# Substitutions in a minibinder against a Chloroflexales NUDIX hydrolase

An exposed strand edge flanked by arginines and lysines poses a mixed chemical problem: a binder must satisfy backbone hydrogen bonds, cover nonpolar side chains and accommodate positive charge. The site considered here belongs to a NUDIX hydrolase from Chloroflexales, whose sequence may represent one domain of the protein. All structures and binding outcomes are computed rather than measured.

Target sequence: MTMPDSSDQITPSIFAVGGVIYRCRRRDGKPEILIIKKRNGFWTLPKGRIEPGEHELVALHREMREETGLRVVIIAAGETLIYPIIKGDTLCTKQVHYFLVRAHGGKLRLSKAEKIERARWCTLRVAMERIHNPRLHPVVRWAAHQLGITLPL

Starting binder, 90 residues: MTEEEQLKKLEEIEKAIEEDDFDRAEKLSREFFDNLSKELGGNFAAMEFKMEDGKPVWYIEVEFLEKLPKRVQEKIDKILKVIKEKNKKQ

The predicted pose of the binder on its target:
């Protein structure tokens, strides 16, 4: 009879934060969110890792500046996406906490070091159409709900 | 890419790692996994290759790994063991 060793061990976690950055469009006040296109051609939301000893909100402000050049105001905390990754030979749990944030300062810049080739402000509907990663669709739907936007099912 | 082409690309990556050509290993890894992620319809950061404290480290999403043919998964696991063994000697 063998005791399962995994019941006594903690799977290490890797923590990250991501942002649904929005602005209100000047002509009609409707919200737009920022999506970024990585070098591999796919559209996504900005995110980055929390550094050791760093508080998650500090990480959120830092990552939004590093990836997009923007300063942000935190509007709402959203869900945490949780999924397994392998780091070296170790199974880990990646946890990405998404926030709704409003753009408030700075200038939109593309980070070549972060493999960002393009950034676009778009409506919530366009973001749903362009973001291919199905893990992010619930995040965008949540953000739309927070902003009072109804999306097709 | 066919399964055989995937295995050949992984052999090139393994060789670069064995030779301590980590710049080449990173470039080959990024190209391989970015292309494969596109073919599988994901926009995951399916793999990252990083140097941490002078040692190579792969980060691979399990969901992406599980979509690959079994022989390719086994080759990736072998490469992870090669990296682990190389890192012990430093």

In the starting model, binder Trp58, Ile60 and Val62 form backbone hydrogen bonds with target Gly88, Ile86 and Pro84, respectively. The binder's second helix and the following loop face target Arg39, Asn40 and Phe42. Each variant is built on and compared with the template, meaning the best design so far.

## R30F/K50A

R30F/K50A is a predicted loss for binding. Binder Arg30, in the second helix, lies near the like charges of target Arg39 and Lys115; Phe30 instead rests against Arg39 and Asn40. In the first strand, Ala50 removes a positive charge near target Arg49 and makes no lasting contact. Binder Glu52 gains a salt bridge to target Lys87, while binder Asn43 leaves target Phe42. Relieving repulsion would ordinarily help, so these contacts do not explain the result. The starting design remains the template.

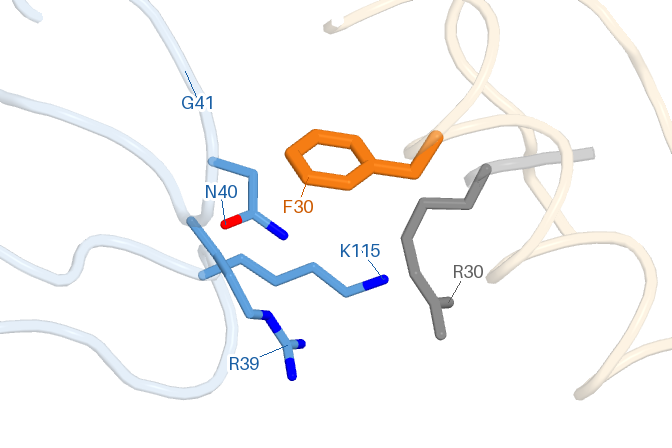
R30F near target Arg39, Asn40 and Lys115, with the old side chain gray, the new one orange and target residues blue. The close-ups each come from a single predicted structure, whose polar contacts are dashed; the text follows the consensus of the predictions, so the two can differ.

## Y59W

For the Y59W variant, the predicted strength of binding shrinks sharply. Binder Tyr59, in the second strand, lies against target Ile14, Arg49 and Lys87. Tryptophan keeps these partners and adds Ile85, but binder Lys38 loses contact with target Phe42. The larger ring may shift the binder's seating, and it lacks the tyrosine hydroxyl. Tyr59 stays.

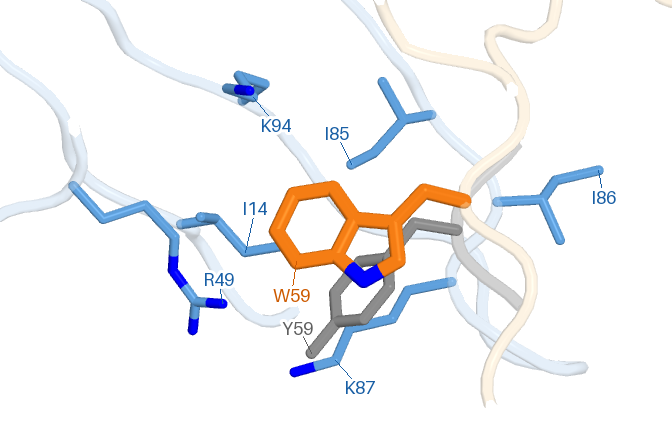
Y59W among target Ile14, Arg49, Ile85 and Lys87.

## I60A/V62T

Under I60A/V62T, modelled binding is far worse, and no reliable complex emerges. In the template, both residues pair with the target backbone, and binder Val62, at the start of the third helix, also covers target Pro84, Ile85 and Ile86. Alanine removes bulk and threonine brings a hydroxyl to a nonpolar patch. Either could unsettle the pairing, and neither is kept.

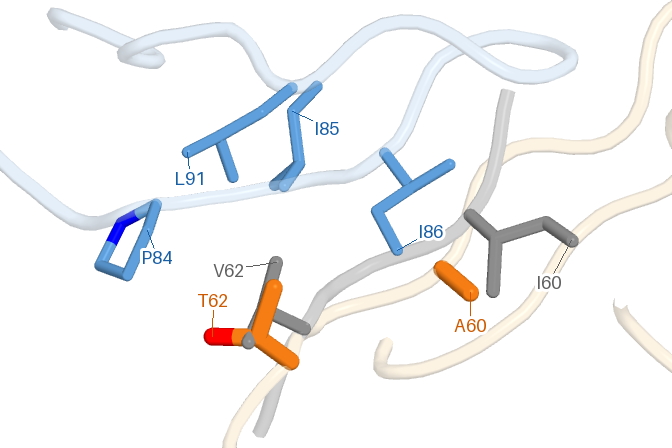
I60A/V62T beside target Pro84, Ile85, Ile86 and Leu91.

## E48V/E63M

It seems that E48V/E63M, when placed in the template, is strongly unfavorable to predicted binding. Binder Glu48, in the first strand, forms a salt bridge with target Arg49, and Glu63, in the third helix, forms one with target Arg135. The uncharged replacements can form neither, and the variant has no dependable docked position. Lost charge pairing is a plausible cause, although the shares cannot be separated. Both glutamates stay.

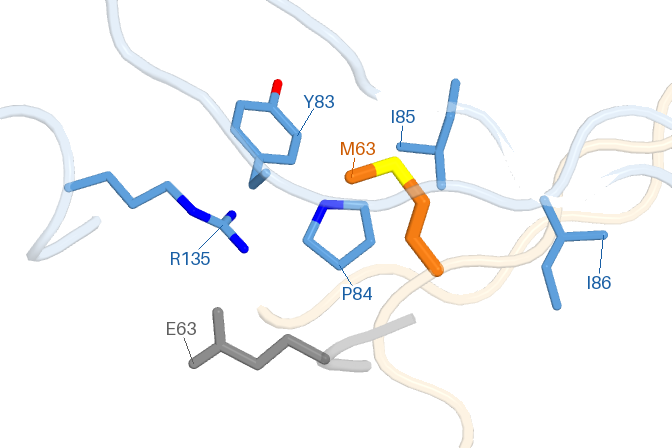
E63M near target Tyr83, Pro84 and Arg135, with the variant laid onto the earlier design's pose.

## G42S

With G42S, computed binding is likely equal to that of the template. Binder Gly42, in the loop after the second helix, only grazes target Phe42. Serine brushes both Phe42 and His132, while neighboring binder Asn43 loses its contact with Phe42. The hydroxyl appears to find no useful partner, and the template is unchanged.

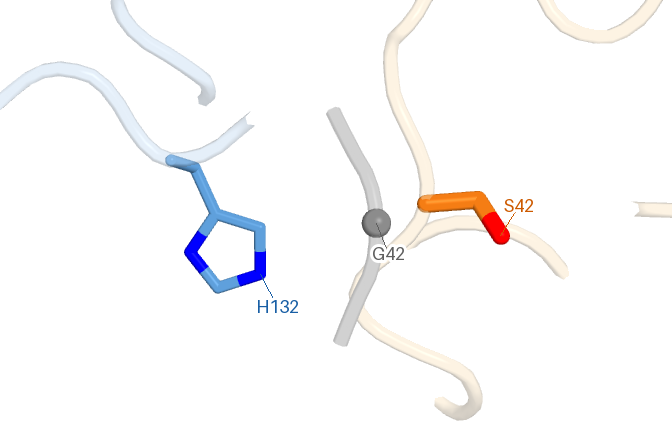
G42S near target His132.

## G42A

Swap in G42A and the binder is expected to bind much like the template. Alanine, like glycine, makes only glancing contact with target Phe42. Together with the serine result, this suggests that the position tolerates small side chains without profiting from them. Gly42 is retained.

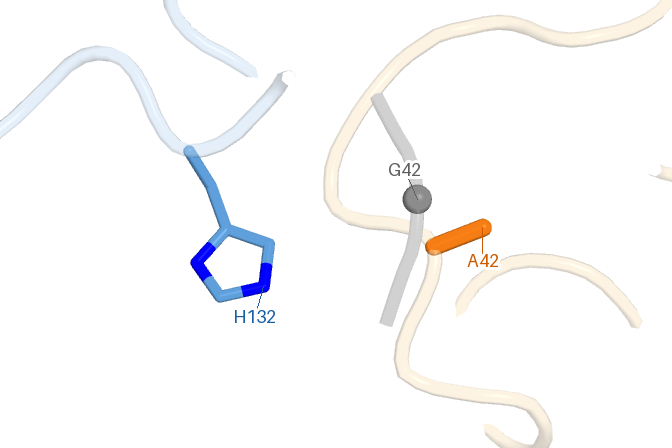
G42A near target His132.

## K50A/I83M

K50A/I83M is a predicted gain for binding. Ala50 again removes the charge beside target Arg49, and again binder Glu52 pairs with target Lys87 while binder Asn43 leaves target Phe42. Binder position 83, in the fourth helix, has no lasting target contact as either isoleucine or methionine, so any effect there is presumably indirect. Reduced repulsion may contribute, but Ala50 also appears in the unfavorable R30F/K50A pair and cannot be credited alone. K50A/I83M becomes the template.

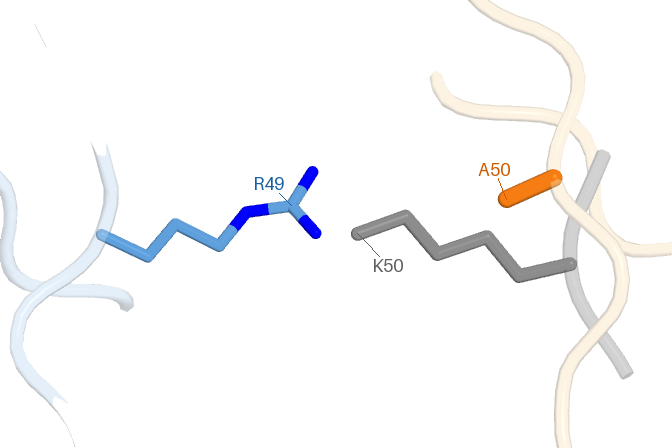
K50A near target Arg49.

## V57Q

For the V57Q variant, the computed strength of binding shrinks. Binder Val57, in the second strand, rests against target Lys87; glutamine trades this for a hydrogen bond to the backbone of target Gly88. The new bond apparently does not repay the loss of a compact, strand-favoring residue against the lysine. Val57 stays.

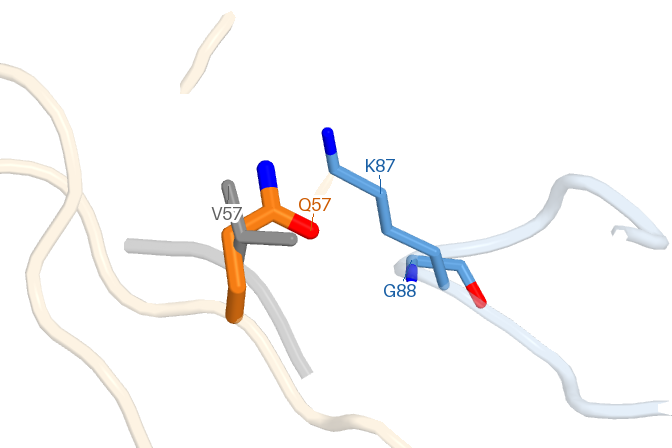
V57Q beside target Lys87 and Gly88.

## L65A

Under L65A, predicted binding to the target is worse. Binder Leu65, in the third helix, only skims target Ile86. Alanine contacts target Met1 instead, and binder Arg30 comes against target Lys115. The leucine may support the binder's own packing near the paired strand, though the contacts do not establish this. Leu65 is retained.

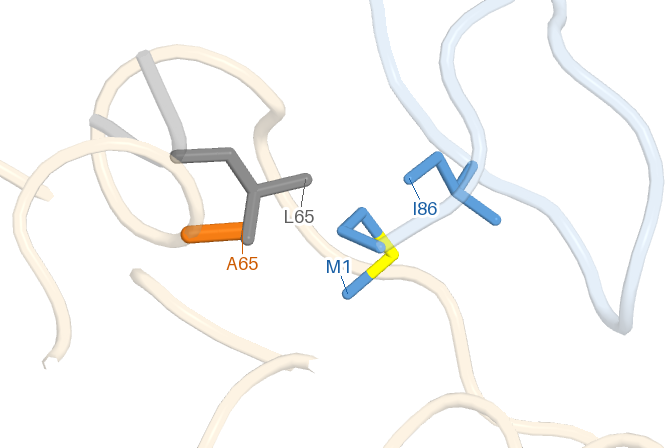
L65A with target Met1 and Ile86.

## L80Y

Placed in the template, L80Y seems unfavorable to modelled binding. Binder Leu80, in the fourth helix, sits against the target loop at Gly88 and Asp89. Tyrosine touches the same residues, but binder Lys84 no longer packs against Asp89. The larger, rigid ring may crowd this turn, and the substitution is dropped.

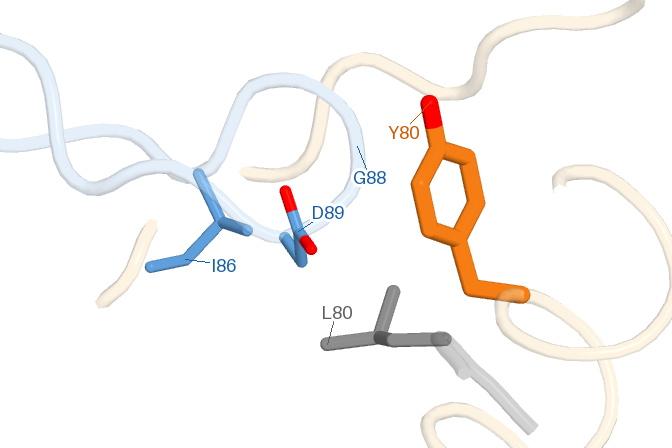
L80Y beside target Ile86, Gly88 and Asp89.

## E26F/R30W

With E26F/R30W, predicted binding is likely far below that of the template. Neither binder Glu26 nor Arg30, both in the second helix, holds a steady target contact in this template. Phe26 now meets target Arg39, Trp30 meets Arg39 and Asn40, and binder Glu52 gains a salt bridge to target Arg49. Added contact does not account for the decline; crowding or loss of an acid near a basic patch might. Neither substitution is kept.

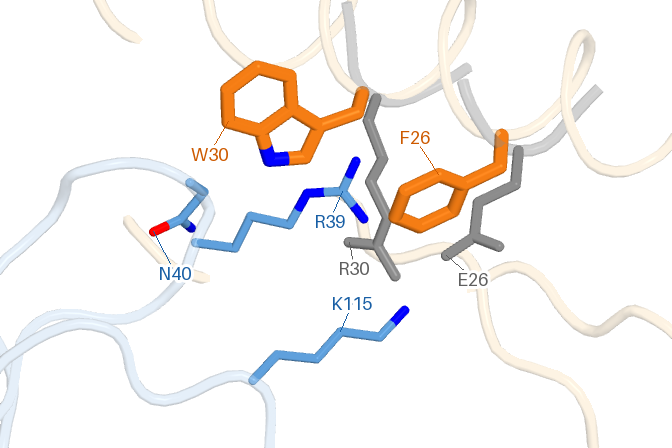
E26F/R30W near target Arg39, Asn40 and Lys115.

## F44M

Swap in F44M and the design ends up a weaker binder in the prediction. Binder Phe44, in the loop before the first strand, lightly touches target Phe42, whereas methionine brushes target Arg135. Binder Tyr59 also loses a hydrogen bond to target Arg49. The aromatic ring may help shape the loop in a way that a flexible chain cannot. Phe44 stays.

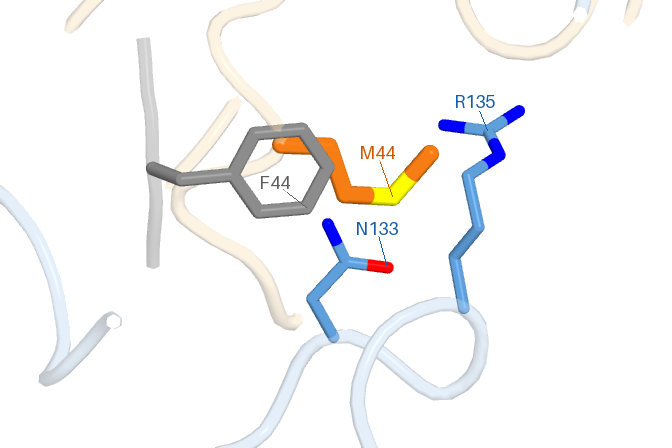
F44M near target Asn133 and Arg135, with the old binder laid onto the new pose.

## R30F

R30F alone is a predicted gain for binding. Where binder Arg30 has no steady partner, Phe30 lies against target Arg39. Binder Asp34 gains a salt bridge to Arg39 and contact with target Phe42, and binder Lys38 settles against target Asn40. A neutral ring plausibly lets the helix approach this basic patch more closely.

Context matters, however: this design differs from the unfavorable R30F/K50A variant only by Met83. That residue therefore makes a difference alongside Phe30 and Ala50, for reasons its contacts do not reveal. R30F joins the template.

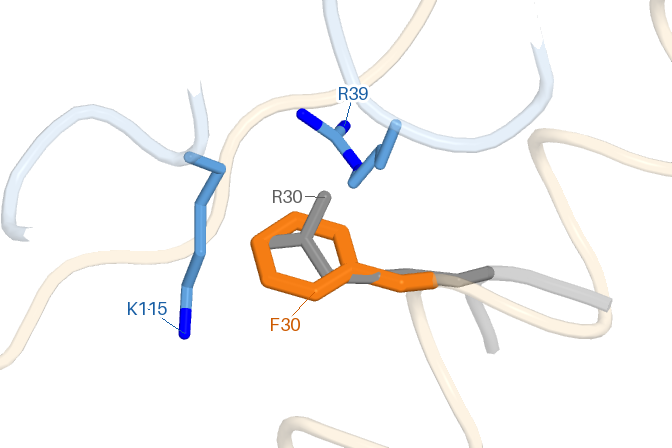
R30F near target Arg39 and Lys115.

## A45G/E74D

For the A45G/E74D variant, the expected strength of binding shrinks greatly. Binder Ala45, a loop residue, touches target Phe42, and glycine loses that contact. Position 74, in the fourth helix, has no steady target partner with either acid. Binder Asp34 parts from target Arg39 and Phe42, and binder Lys38 loses its hydrogen bond to the backbone of target Asn40. A looser loop could explain this, but an effect of Asp74 is not excluded. The template is unchanged.

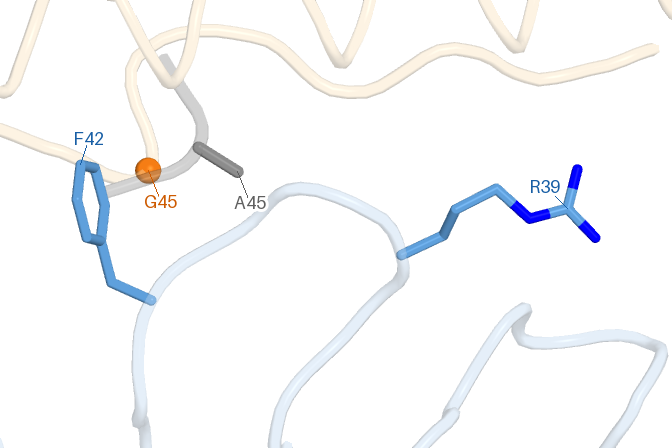
A45G near target Arg39 and Phe42.

## E61M

Under E61M, computed binding is worse. Binder Glu61, in the second strand, lies against target Tyr83 and forms a salt bridge with target Arg135. Methionine touches both but cannot pair with the charge, and binder Asn43 loses contact with target Phe42. Nonpolar contact appears to be a poor exchange for the carboxylate, so Glu61 stays.

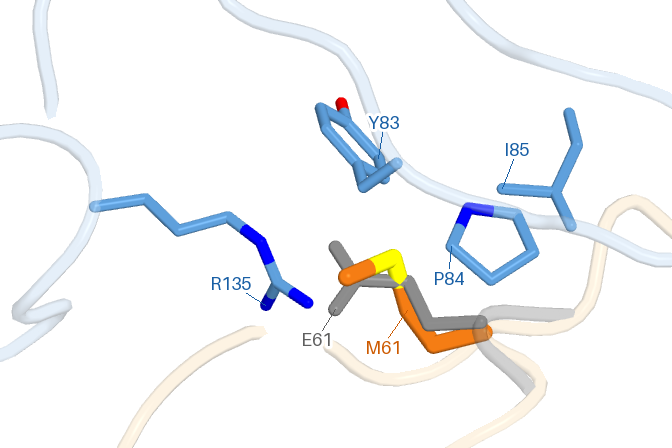
E61M beside target Tyr83, Pro84, Ile85 and Arg135.

## W58L

W58L appears strongly unfavorable to predicted binding. Leucine preserves the backbone hydrogen bond from this second-strand position to target Gly88, and binder Tyr59 gains contact with target Ile85. Farther away, binder Asp34 loses its salt bridge to target Arg39, and binder Lys38 releases target Asn40. Since Trp58 meets the target through its backbone, its ring may serve to brace the binder's strand and second helix. It is retained.

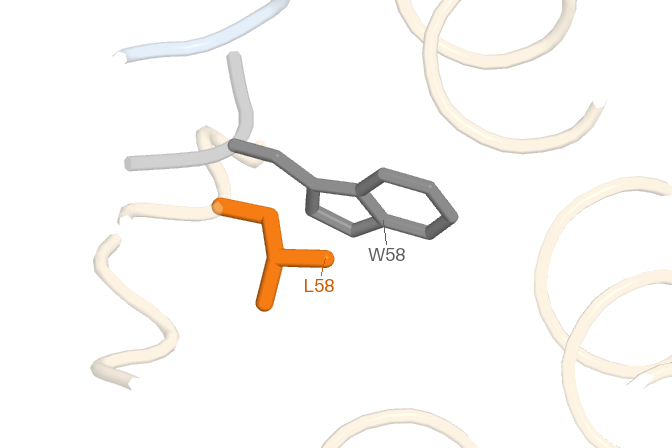
W58L, with no target residue close enough to be drawn.

## E63K

With E63K, modelled binding is likely far weaker than that of the template. Binder Glu63 pairs with target Arg135, whereas lysine carries the same charge as the arginine and scarcely reaches it. The links from binder Asp34 and Lys38 to target Arg39 and Asn40 also disappear. As with E48V/E63M, the result suggests a need for an acid here. Glu63 stays.

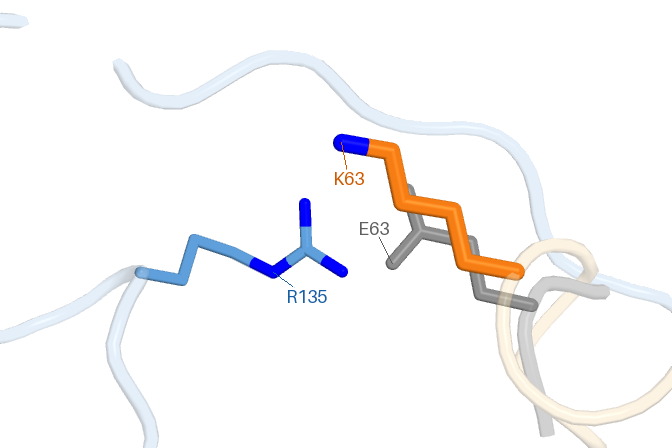
E63K near target Arg135.

## The final design and what the target favors

The best design carries R30F/K50A/I83M. Its predicted binding is far better than that of the starting design, and its interface is modelled with confidence.

Final sequence: MTEEEQLKKLEEIEKAIEEDDFDRAEKLSFEFFDNLSKELGGNFAAMEFAMEDGKPVWYIEVEFLEKLPKRVQEKIDKILKVMKEKNKKQ

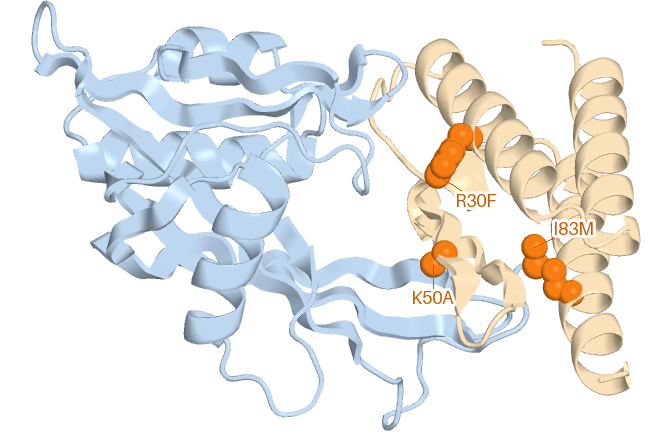
The final complex, with the target pale blue, the binder pale orange and the side chains that differ from the start shown as orange spheres.

The predictions favor a binder that pairs its backbone with target Pro84, Ile86 and Gly88 through positions 62, 60 and 58. The preferred side chains along this stretch are compact nonpolar Val57, bulky Trp58, Tyr59 with its hydrogen bond to target Arg49, and the branched pair Ile60 and Val62. Binder Leu80 and Lys84 meet the adjoining target loop at Gly88 and Asp89.

Acids suit the surrounding positive charge. Binder Glu61 and Glu63 engage target Arg135, Glu52 engages target Lys87, and Asp34 and Glu48 engage target Arg39 in the final model. Neutral Phe30 and Ala50 are favored in combination with Met83. Binder Lys38 and Ala45 rest on target Phe42, with Phe44 next to target Asn133, while binder position 42 accepts glycine, alanine or serine.

The predictions argue against neutralizing or reversing the acids facing target Arg135, enlarging binder Tyr59 or Leu80, and trimming Trp58 or Leu65. Additional contact is no guarantee of better predicted binding, and side chains that hardly meet the target can still matter.